Researcher: The site on this target poses a mixed problem. A helix offers leucines and an alanine, next to strands that offer more greasy side chains and some exposed backbone, and charged residues of both signs lie around them. A binder has to cover the greasy part, pair with the backbone and not strand a charge. The target is a ferrous iron transporter FeoA-like domain-containing protein from unclassified Luteitalea, perhaps only one domain of it, and the binder is a nanobody. Residues are numbered sequentially along each chain.
Target: MAKHAVSPAPSGVAQPAGSPIPLSSLRDGAIARFKATAELDPASCDLLRALGLTRECQLTLCKAGEPCIVQVRSTRIGLSQAVANGIMVVPESHEG
Starting nanobody: QVQLVESGGGLVQPGGSLRLSCAASGFTLGNYHMGWFRQDPGKEREFVAALSRGGGLTAYADSVKGRFTISRDNAKNTLYLQMNNPKPEDTAVYYCARFGLNIGSYGLRQYGYWGQGTQVTVSS

Predicted structure:
């Protein structure tokens, strides 16, 4: 008598819109929206805001690594991994 | 009090190089985010480059990427802009700026202290 195992809960592997991840986990060419900063010093947060990284701002990861290179509008920003780990983003969908 | 004095501007040939300096007094430059901006007459100031106090963030406008480098010398309390391979469109008054008081604002209003500027002219 074969007994069907209860299916595991649906995997949450899909990252629906609104599930933030660190900027440092994006790969080259990824497009995302800025969501928040986490455990980043206030002065760095203010500088990022002044450079145009504001709520829901679109960004493109140009080059992953050290430094991590991102594009925000007409500004190219080089970030250490420590800073990039503290920037939370939501990847853009494919319909883009 | 807080002062920023730019120097090093002048006439430069296309393809040459020029190094701008910004001497800071009244504060320790390394404790603040700093930037360079430029302006043609009758236009708004344009962002050129920025450097975070901690060094973990640098930023450049697309128009100068790969040609200009921002740096500082904390011992001399001086900010620099190394301008390599300048082009006629880089002709402008260049301003040094300290990230300033209006924390809740964005753009130019977040830079509370500015120098008087130094003219750079790139001849043809």
């Amino acid at each position: 008598m074969a007994k069907h195992a209860v299916s595991p809960a649906p995997s949450g592997v899909a990252q629906p819109a609104g599930s933030p991840i660190p900027l440092s986990s994006l790969r080259d060419g990824a497009i995302a929206r800025f969501k928040a900063t986490a455990e980043l010093d206030p002065a760095s947060c203010d500088l990022l805001r002044a450079l145009g990284l504001t709520r829901e701002c679109q960004l493109t990861l140009c080059k992953a690594g050290e430094p991590c290179i991102v594009q925000v509008r007409s500004t190219r920003i080089g970030l250490s991994q420590a800073v990039a780990n503290g920037i939370m983003v939501v990847p853009e969908s494919h319909e883009g | 009090q807080v002062q920023l004095v730019e120097s090093g501007g002048g006439l430069v040939q296309p393809g040459g190089s020029l190094r701008l300096s910004c001497a800071a007094s009244g504060f320790t430059l390394g404790n603040y985010h700093m930037g360079w901006f430029r302006q043609d007459p009758g236009k708004e100031r344009e962002f050129v480059a920025a450097l975070s106090r901690g060094g973990g963030l640098t930023a450049y406008a697309d128009s100068v990427k790969g040609r200009f480098t921002i740096s500082r010398d904390n011992a001399k309390n001086t900010l620099y802009l190394q301008m390599n391979n300048p082009k006629p469109e880089d002709t402008a008054v260049y301003y040094c700026a300290r990230f300033g008081l209006n924390i809740g604002s964005y753009g130019l209003r977040q830079y509370g202290y500015w120098g008087q500027g130094t003219q750079v002219t790139v001849s043809s």
How does the nanobody sit at the outset?

Modeller: Everything here, structures and binding effects alike, is computed; plausible as it may be, none of it has been measured. In the model, the binder's CDR2 lies along the target's strand. Binder Gly56, Thr58 and Tyr60 pair backbone to backbone with target Ser80, Gly78 and Arg76. Binder Leu57 reaches target Leu47, Leu48, Ile77 and Leu79, while binder Ala59 rests on target Leu51 and Ile77. At the edges, binder Arg53 forms a salt bridge with target Asp41, and the side chain of binder His33 hydrogen-bonds to the backbone of target Ala43. From CDR3, binder Phe99 covers target Asp46, Leu47 and Ala50.

Researcher: Start in CDR3, with glycine in place of Asn102. What does losing that polar side chain do?

Modeller: This variant ranks better in the predictions, so it becomes the working design. The contacts don't explain why: binder Asn102 has no steady partner on the target, and Gly102 only grazes target Asp46.

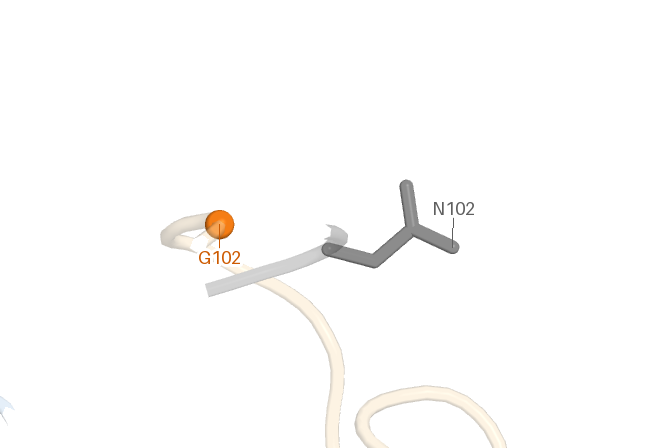
Glycine (orange) in place of the binder's Asn102 (gray), with the old binder laid onto the new pose and no target residue close enough to be drawn. Only one of the repeated predictions is pictured each time, with dashes for its possible hydrogen bonds; only those that persist from model to model count as bonds in the text.

Researcher: Next, CDR2: alanine in place of Gly56, which adds a single methyl group.

Modeller: Predicted affinity falls, and glycine stays. The backbone pairing with target Ser80 is there before and after, so the contacts don't account for the loss. One inference is that even a small side chain is unwelcome here.

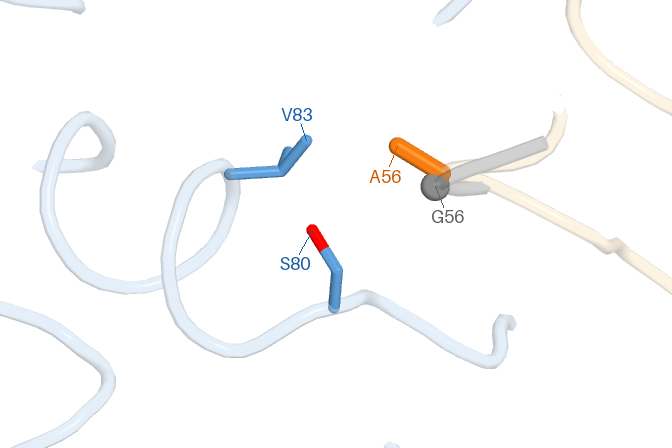
Alanine in place of the binder's Gly56, with target Ser80 and Val83.

Researcher: Two positions along, leucine in place of Ala59 offers much more greasy surface.

Modeller: Computed binding goes down sharply, and the replacement is dropped. Binder Ala59 sits against target Leu51 and Ile77; with leucine, the model no longer settles on a pose it can trust. Leucine suits greasy neighbours in polarity, so size is the likelier problem.

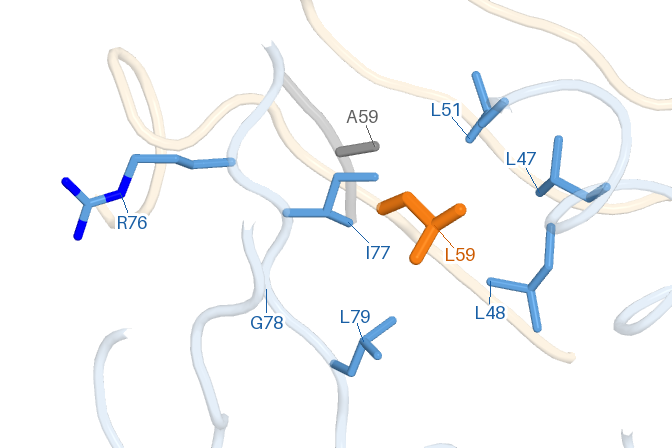
Leucine in place of the binder's Ala59, with target Leu47, Leu48, Leu51, Arg76, Ile77, Gly78 and Leu79.

Researcher: Between those two lies Thr58. What about histidine in place of Thr58?

Modeller: Predicted binding is essentially unchanged, so threonine remains. Both residues keep the backbone pairing with target Gly78. Histidine also lies against target Pro67 and Gly78, but the added contact brings no predicted gain.

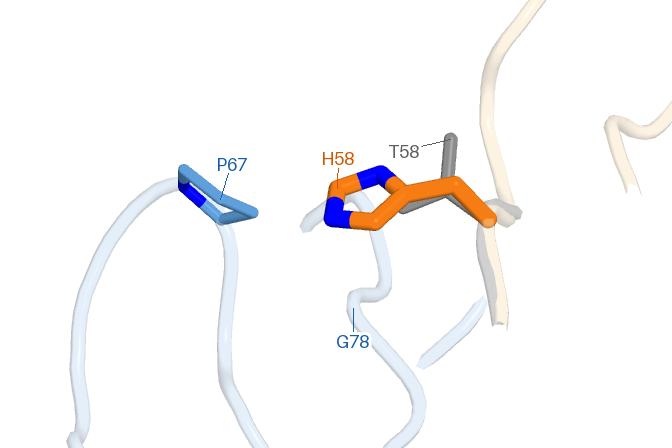
Histidine in place of the binder's Thr58, with target Pro67 and Gly78.

Researcher: Now serine in place of Leu57, a small polar side chain where a greasy one was.

Modeller: The modelled interface deteriorates badly, and the working design keeps leucine. Binder Leu57 covers target Leu48, Ile77 and Leu79, whereas the serine variant has no reliable pose from which to read contacts. Serine is probably too small and too polar to replace that greasy cover.

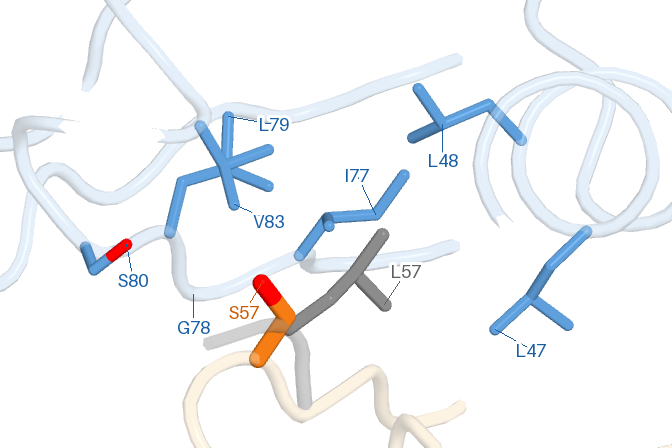
Serine in place of the binder's Leu57, laid onto the earlier design's pose, with target Leu47, Leu48, Ile77, Gly78, Leu79, Ser80 and Val83.

Researcher: Back to the glycine beside it: proline in place of Gly56.

Modeller: This one ranks far worse, and Gly56 stays. Its backbone pairing with target Ser80 can't be confirmed in the variant, because the predicted placement is no longer dependable. Proline is rigid and has no backbone N-H, so it is a likely misfit in a paired stretch.

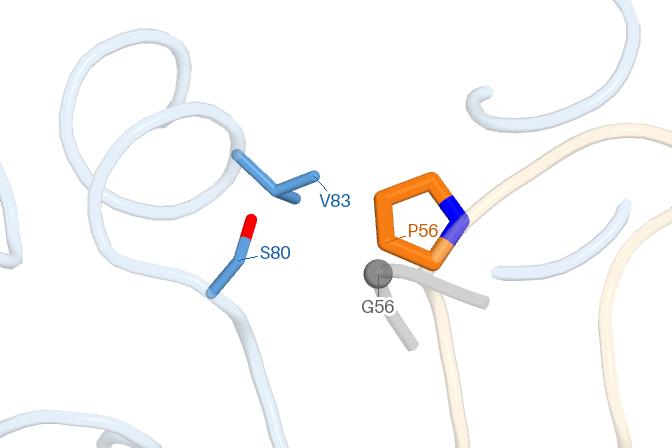
Proline in place of the binder's Gly56, with target Ser80 and Val83.

Researcher: And tyrosine in place of Leu57? It is large and aromatic, but carries a hydroxyl.

Modeller: Predicted affinity falls steeply, and leucine is retained. Its cover over target Leu48, Ile77 and Leu79 has no trustworthy counterpart in the tyrosine model. Tyrosine's bulk, its hydroxyl or both may be at fault; this variant can't separate them.

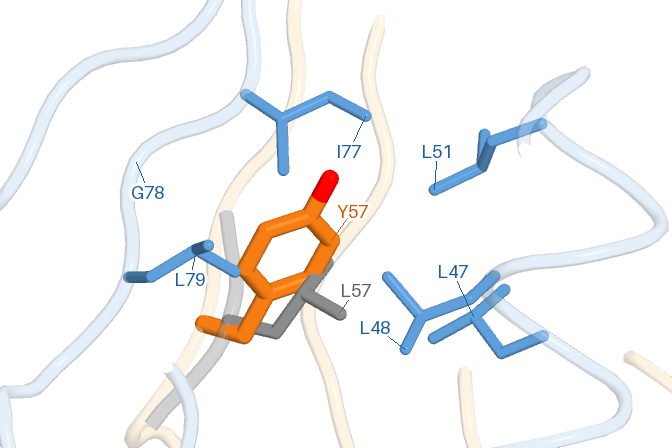
Tyrosine in place of the binder's Leu57, laid onto the earlier design's pose, with target Leu47, Leu48, Leu51, Ile77, Gly78 and Leu79.

Researcher: Valine in place of Thr58 keeps roughly the same size and swaps the hydroxyl for a methyl.

Modeller: Predicted binding is improved, and valine joins glycine 102 in the working design. The backbone pairing with target Gly78 persists, and the valine side chain now rests on that same glycine. Losing a polar group at this spot may help, though the histidine result shows that extra contact alone is not enough.

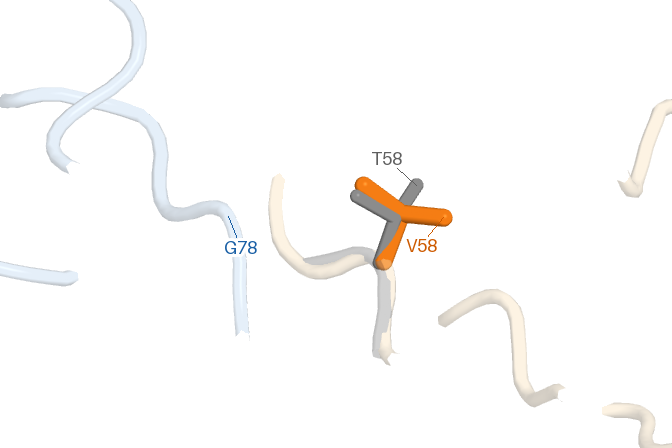
Valine in place of the binder's Thr58, with target Gly78.

Researcher: Return to CDR3, with histidine in place of Gly102.

Modeller: The variant ranks about level with the working design, which keeps glycine. Neither residue holds a steady contact with the target, which fits the lack of any clear effect.

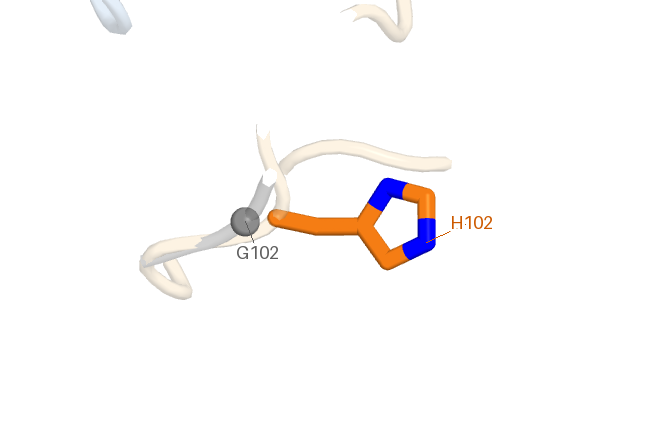
Histidine in place of the binder's Gly102, with no target residue close enough to be drawn.

Researcher: Isoleucine in place of Leu57 has the same atoms, branched differently. Does that matter?

Modeller: A great deal: the modelled interface improves by a wide margin, and isoleucine enters the working design. Binder Leu57 touches target Leu47, Leu48, Leu51, Ile77 and Leu79. Isoleucine keeps Leu47, Leu48 and Leu79, gives up Leu51 and Ile77, and picks up Ser44 and Val83. Binder Val58 also loses its side-chain contact with target Gly78. Size and greasiness are matched, so the shape of the side chain is the likely difference.

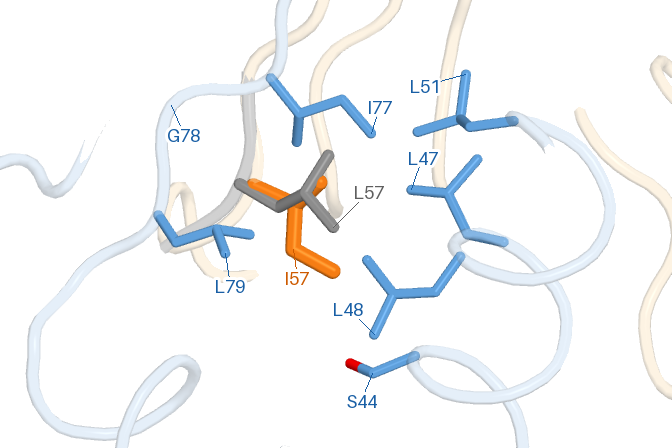
Isoleucine in place of the binder's Leu57, with target Ser44, Leu47, Leu48, Leu51, Ile77, Gly78 and Leu79.

Researcher: Then try serine in place of Ile57, in this new setting.

Modeller: Computed binding drops heavily, and isoleucine stays. Its contacts with target Ser44, Leu47, Leu48, Leu79 and Val83 give way to a model without a dependable pose. As with serine in place of leucine, the likely cause is the loss of greasy bulk.

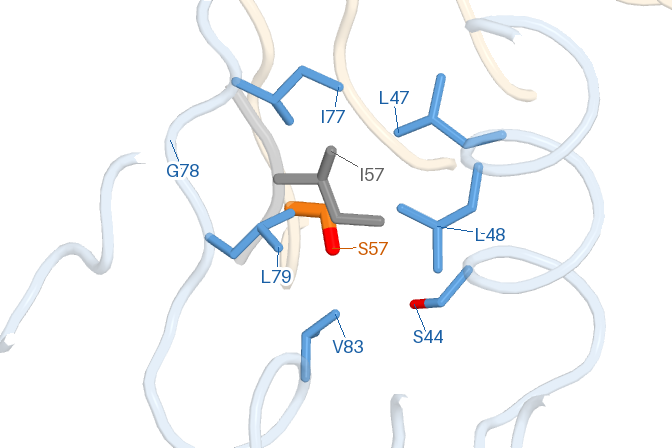
Serine in place of the binder's Ile57, with target Ser44, Leu47, Leu48, Ile77, Gly78, Leu79 and Val83.

Researcher: Further along CDR3, serine in place of Gly107.

Modeller: Predicted binding holds level, so glycine is kept. Either residue makes only a glancing contact with target Ala50, leaving little for a small hydroxyl to change.

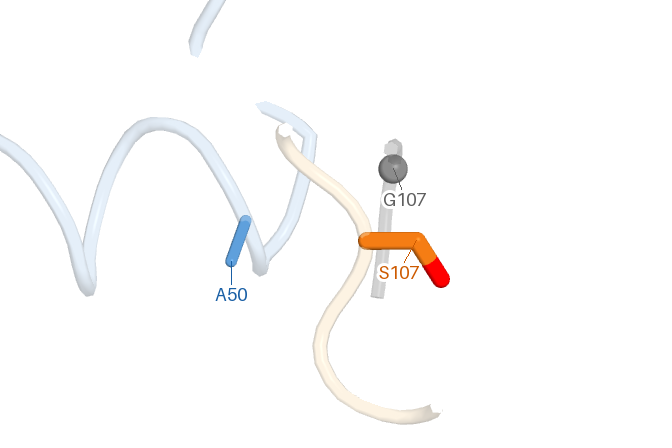
Serine in place of the binder's Gly107, with target Ala50.

Researcher: Its neighbour is aromatic. What about threonine in place of Tyr106?

Modeller: There is no real shift in predicted affinity, and tyrosine remains. Binder Tyr106 has no lasting contact with the target, and threonine merely brushes target Asp46 and Arg49. The aromatic ring seems to do little at the interface.

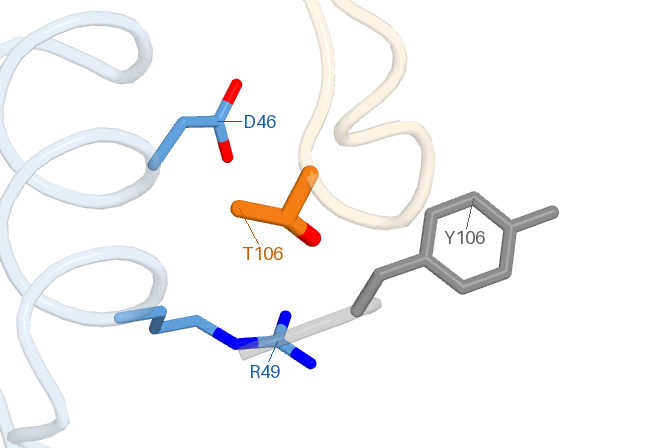
Threonine in place of the binder's Tyr106, with the old binder laid onto the new pose and target Asp46 and Arg49.

Researcher: In CDR2 again, isoleucine in place of Ala59.

Modeller: The variant ranks far worse, and alanine keeps its place. Binder Ala59 still rests on target Leu51 and Ile77, but with isoleucine the prediction gives no firm placement. Leucine failed in the same way, so lack of room is the simplest inference.

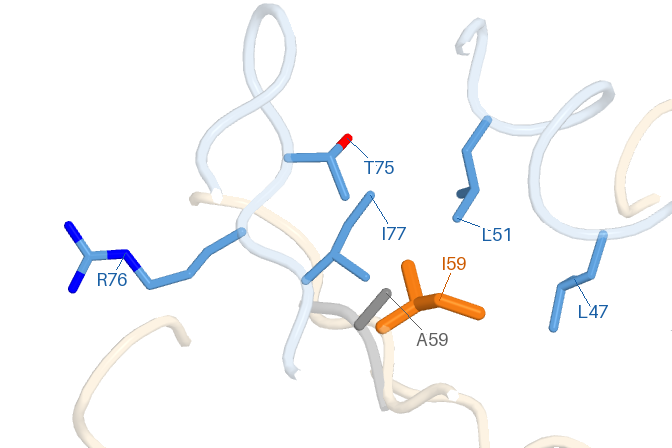
Isoleucine in place of the binder's Ala59, with target Leu47, Leu51, Thr75, Arg76 and Ile77.

Researcher: Lysine in place of Gly102 would put a positive charge near target Asp46.

Modeller: Even so, predicted binding is unchanged, and glycine stays. In the working design, the backbone of binder Gly102 hydrogen-bonds to target Asp46; lysine only skims that residue. The opposite charges could attract, but no salt bridge appears in the model.

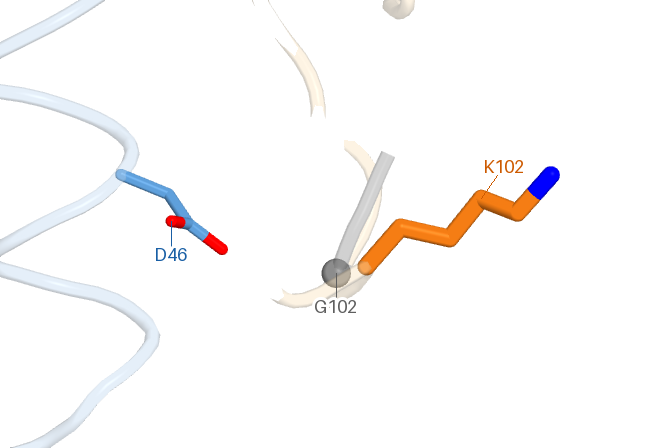
Lysine in place of the binder's Gly102, with target Asp46.

Researcher: Leucine in place of Arg109 removes a charge from CDR3.

Modeller: The two designs rank about the same, so arginine is retained. Neither side chain holds a steady contact with the target. Binder Val58 regains its contact with target Gly78, without a visible benefit in the ranking.

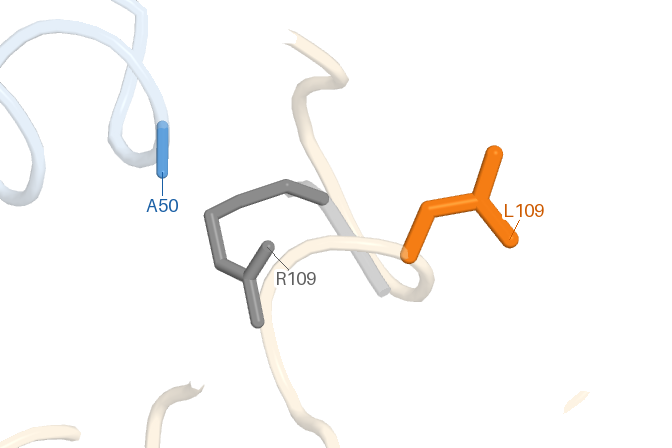
Leucine in place of the binder's Arg109, with target Ala50.

Researcher: Phenylalanine in place of Gly56 is a much larger change than alanine.

Modeller: It ranks worse, and glycine stays in the working design. The backbone pairing with target Ser80 survives, and the ring even lies against that serine. A greasy aromatic ring gains little from a polar partner, and alanine's result suggests that any side chain here carries a cost.

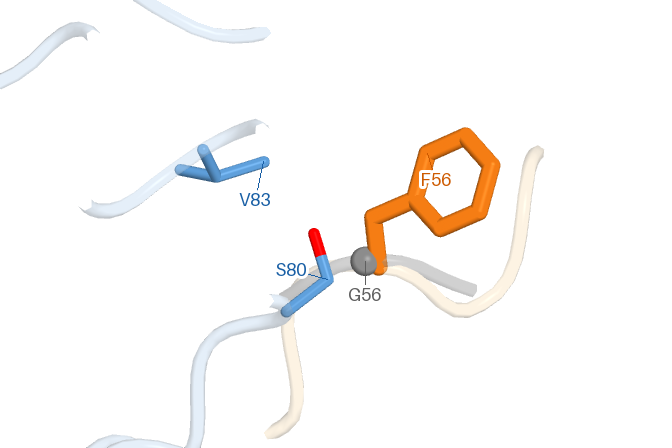
Phenylalanine in place of the binder's Gly56, with target Ser80 and Val83.

Researcher: And glycine in place of Ile103, in CDR3?

Modeller: Predicted affinity stays about where it was, and isoleucine is kept. Binder Ile103 just grazes target Asp46, while glycine grazes target Arg49 instead. Binder Phe99 loses its contact with target Ala50, yet the ranking barely registers it.

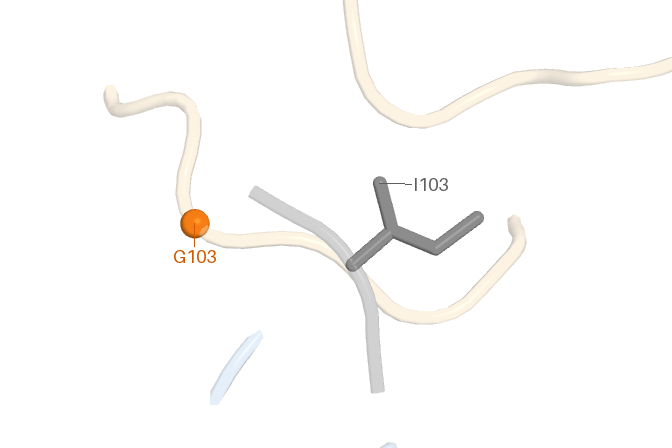
Glycine in place of the binder's Ile103, with the old binder laid onto the new pose and no target residue close enough to be drawn.

Researcher: Which design stands at the end, and how does it compare with the start?

Modeller: The best design carries glycine in place of Asn102, valine in place of Thr58 and isoleucine in place of Leu57. It ranks far better than the start, and its predicted interface is confident.
Final nanobody: QVQLVESGGGLVQPGGSLRLSCAASGFTLGNYHMGWFRQDPGKEREFVAALSRGGGIVAYADSVKGRFTISRDNAKNTLYLQMNNPKPEDTAVYYCARFGLGIGSYGLRQYGYWGQGTQVTVSS

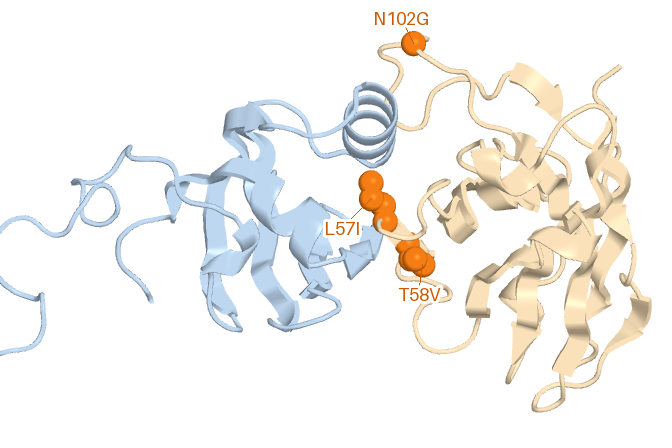
The whole final complex, with the target in pale blue, the binder in pale orange and the side chains that differ from the start as orange spheres.

Researcher: What does this target want from a binder?

Modeller: The predictions favor a tightly specified CDR2. Position 57 wants a greasy, branched side chain against target Leu47, Leu48, Leu79 and Val83: isoleucine is preferred to leucine, while serine and tyrosine are to be avoided. Position 59 wants alanine, since leucine and isoleucine both cost the model its pose. Position 56 wants glycine; alanine and phenylalanine are predicted to weaken binding, and proline does so severely. At 58, valine is favored over threonine, with histidine no better than threonine.

CDR3 is more forgiving. Glycine at 102 is preferred to asparagine for reasons the contacts leave open, but histidine and lysine do about as well as glycine. The single replacements tried at 103, 106, 107 and 109 make no clear difference.

Some apparent anchors remain untested. The contacts suggest keeping binder Arg53 for target Asp41, His33 for the backbone of target Ala43, Asp62 for target Gln71 and Ser74, and Phe99 for the greasy helix. Binder Lys65 sits close to target Arg76, a like charge, so a neutral or acidic side chain there is a reasonable idea to test.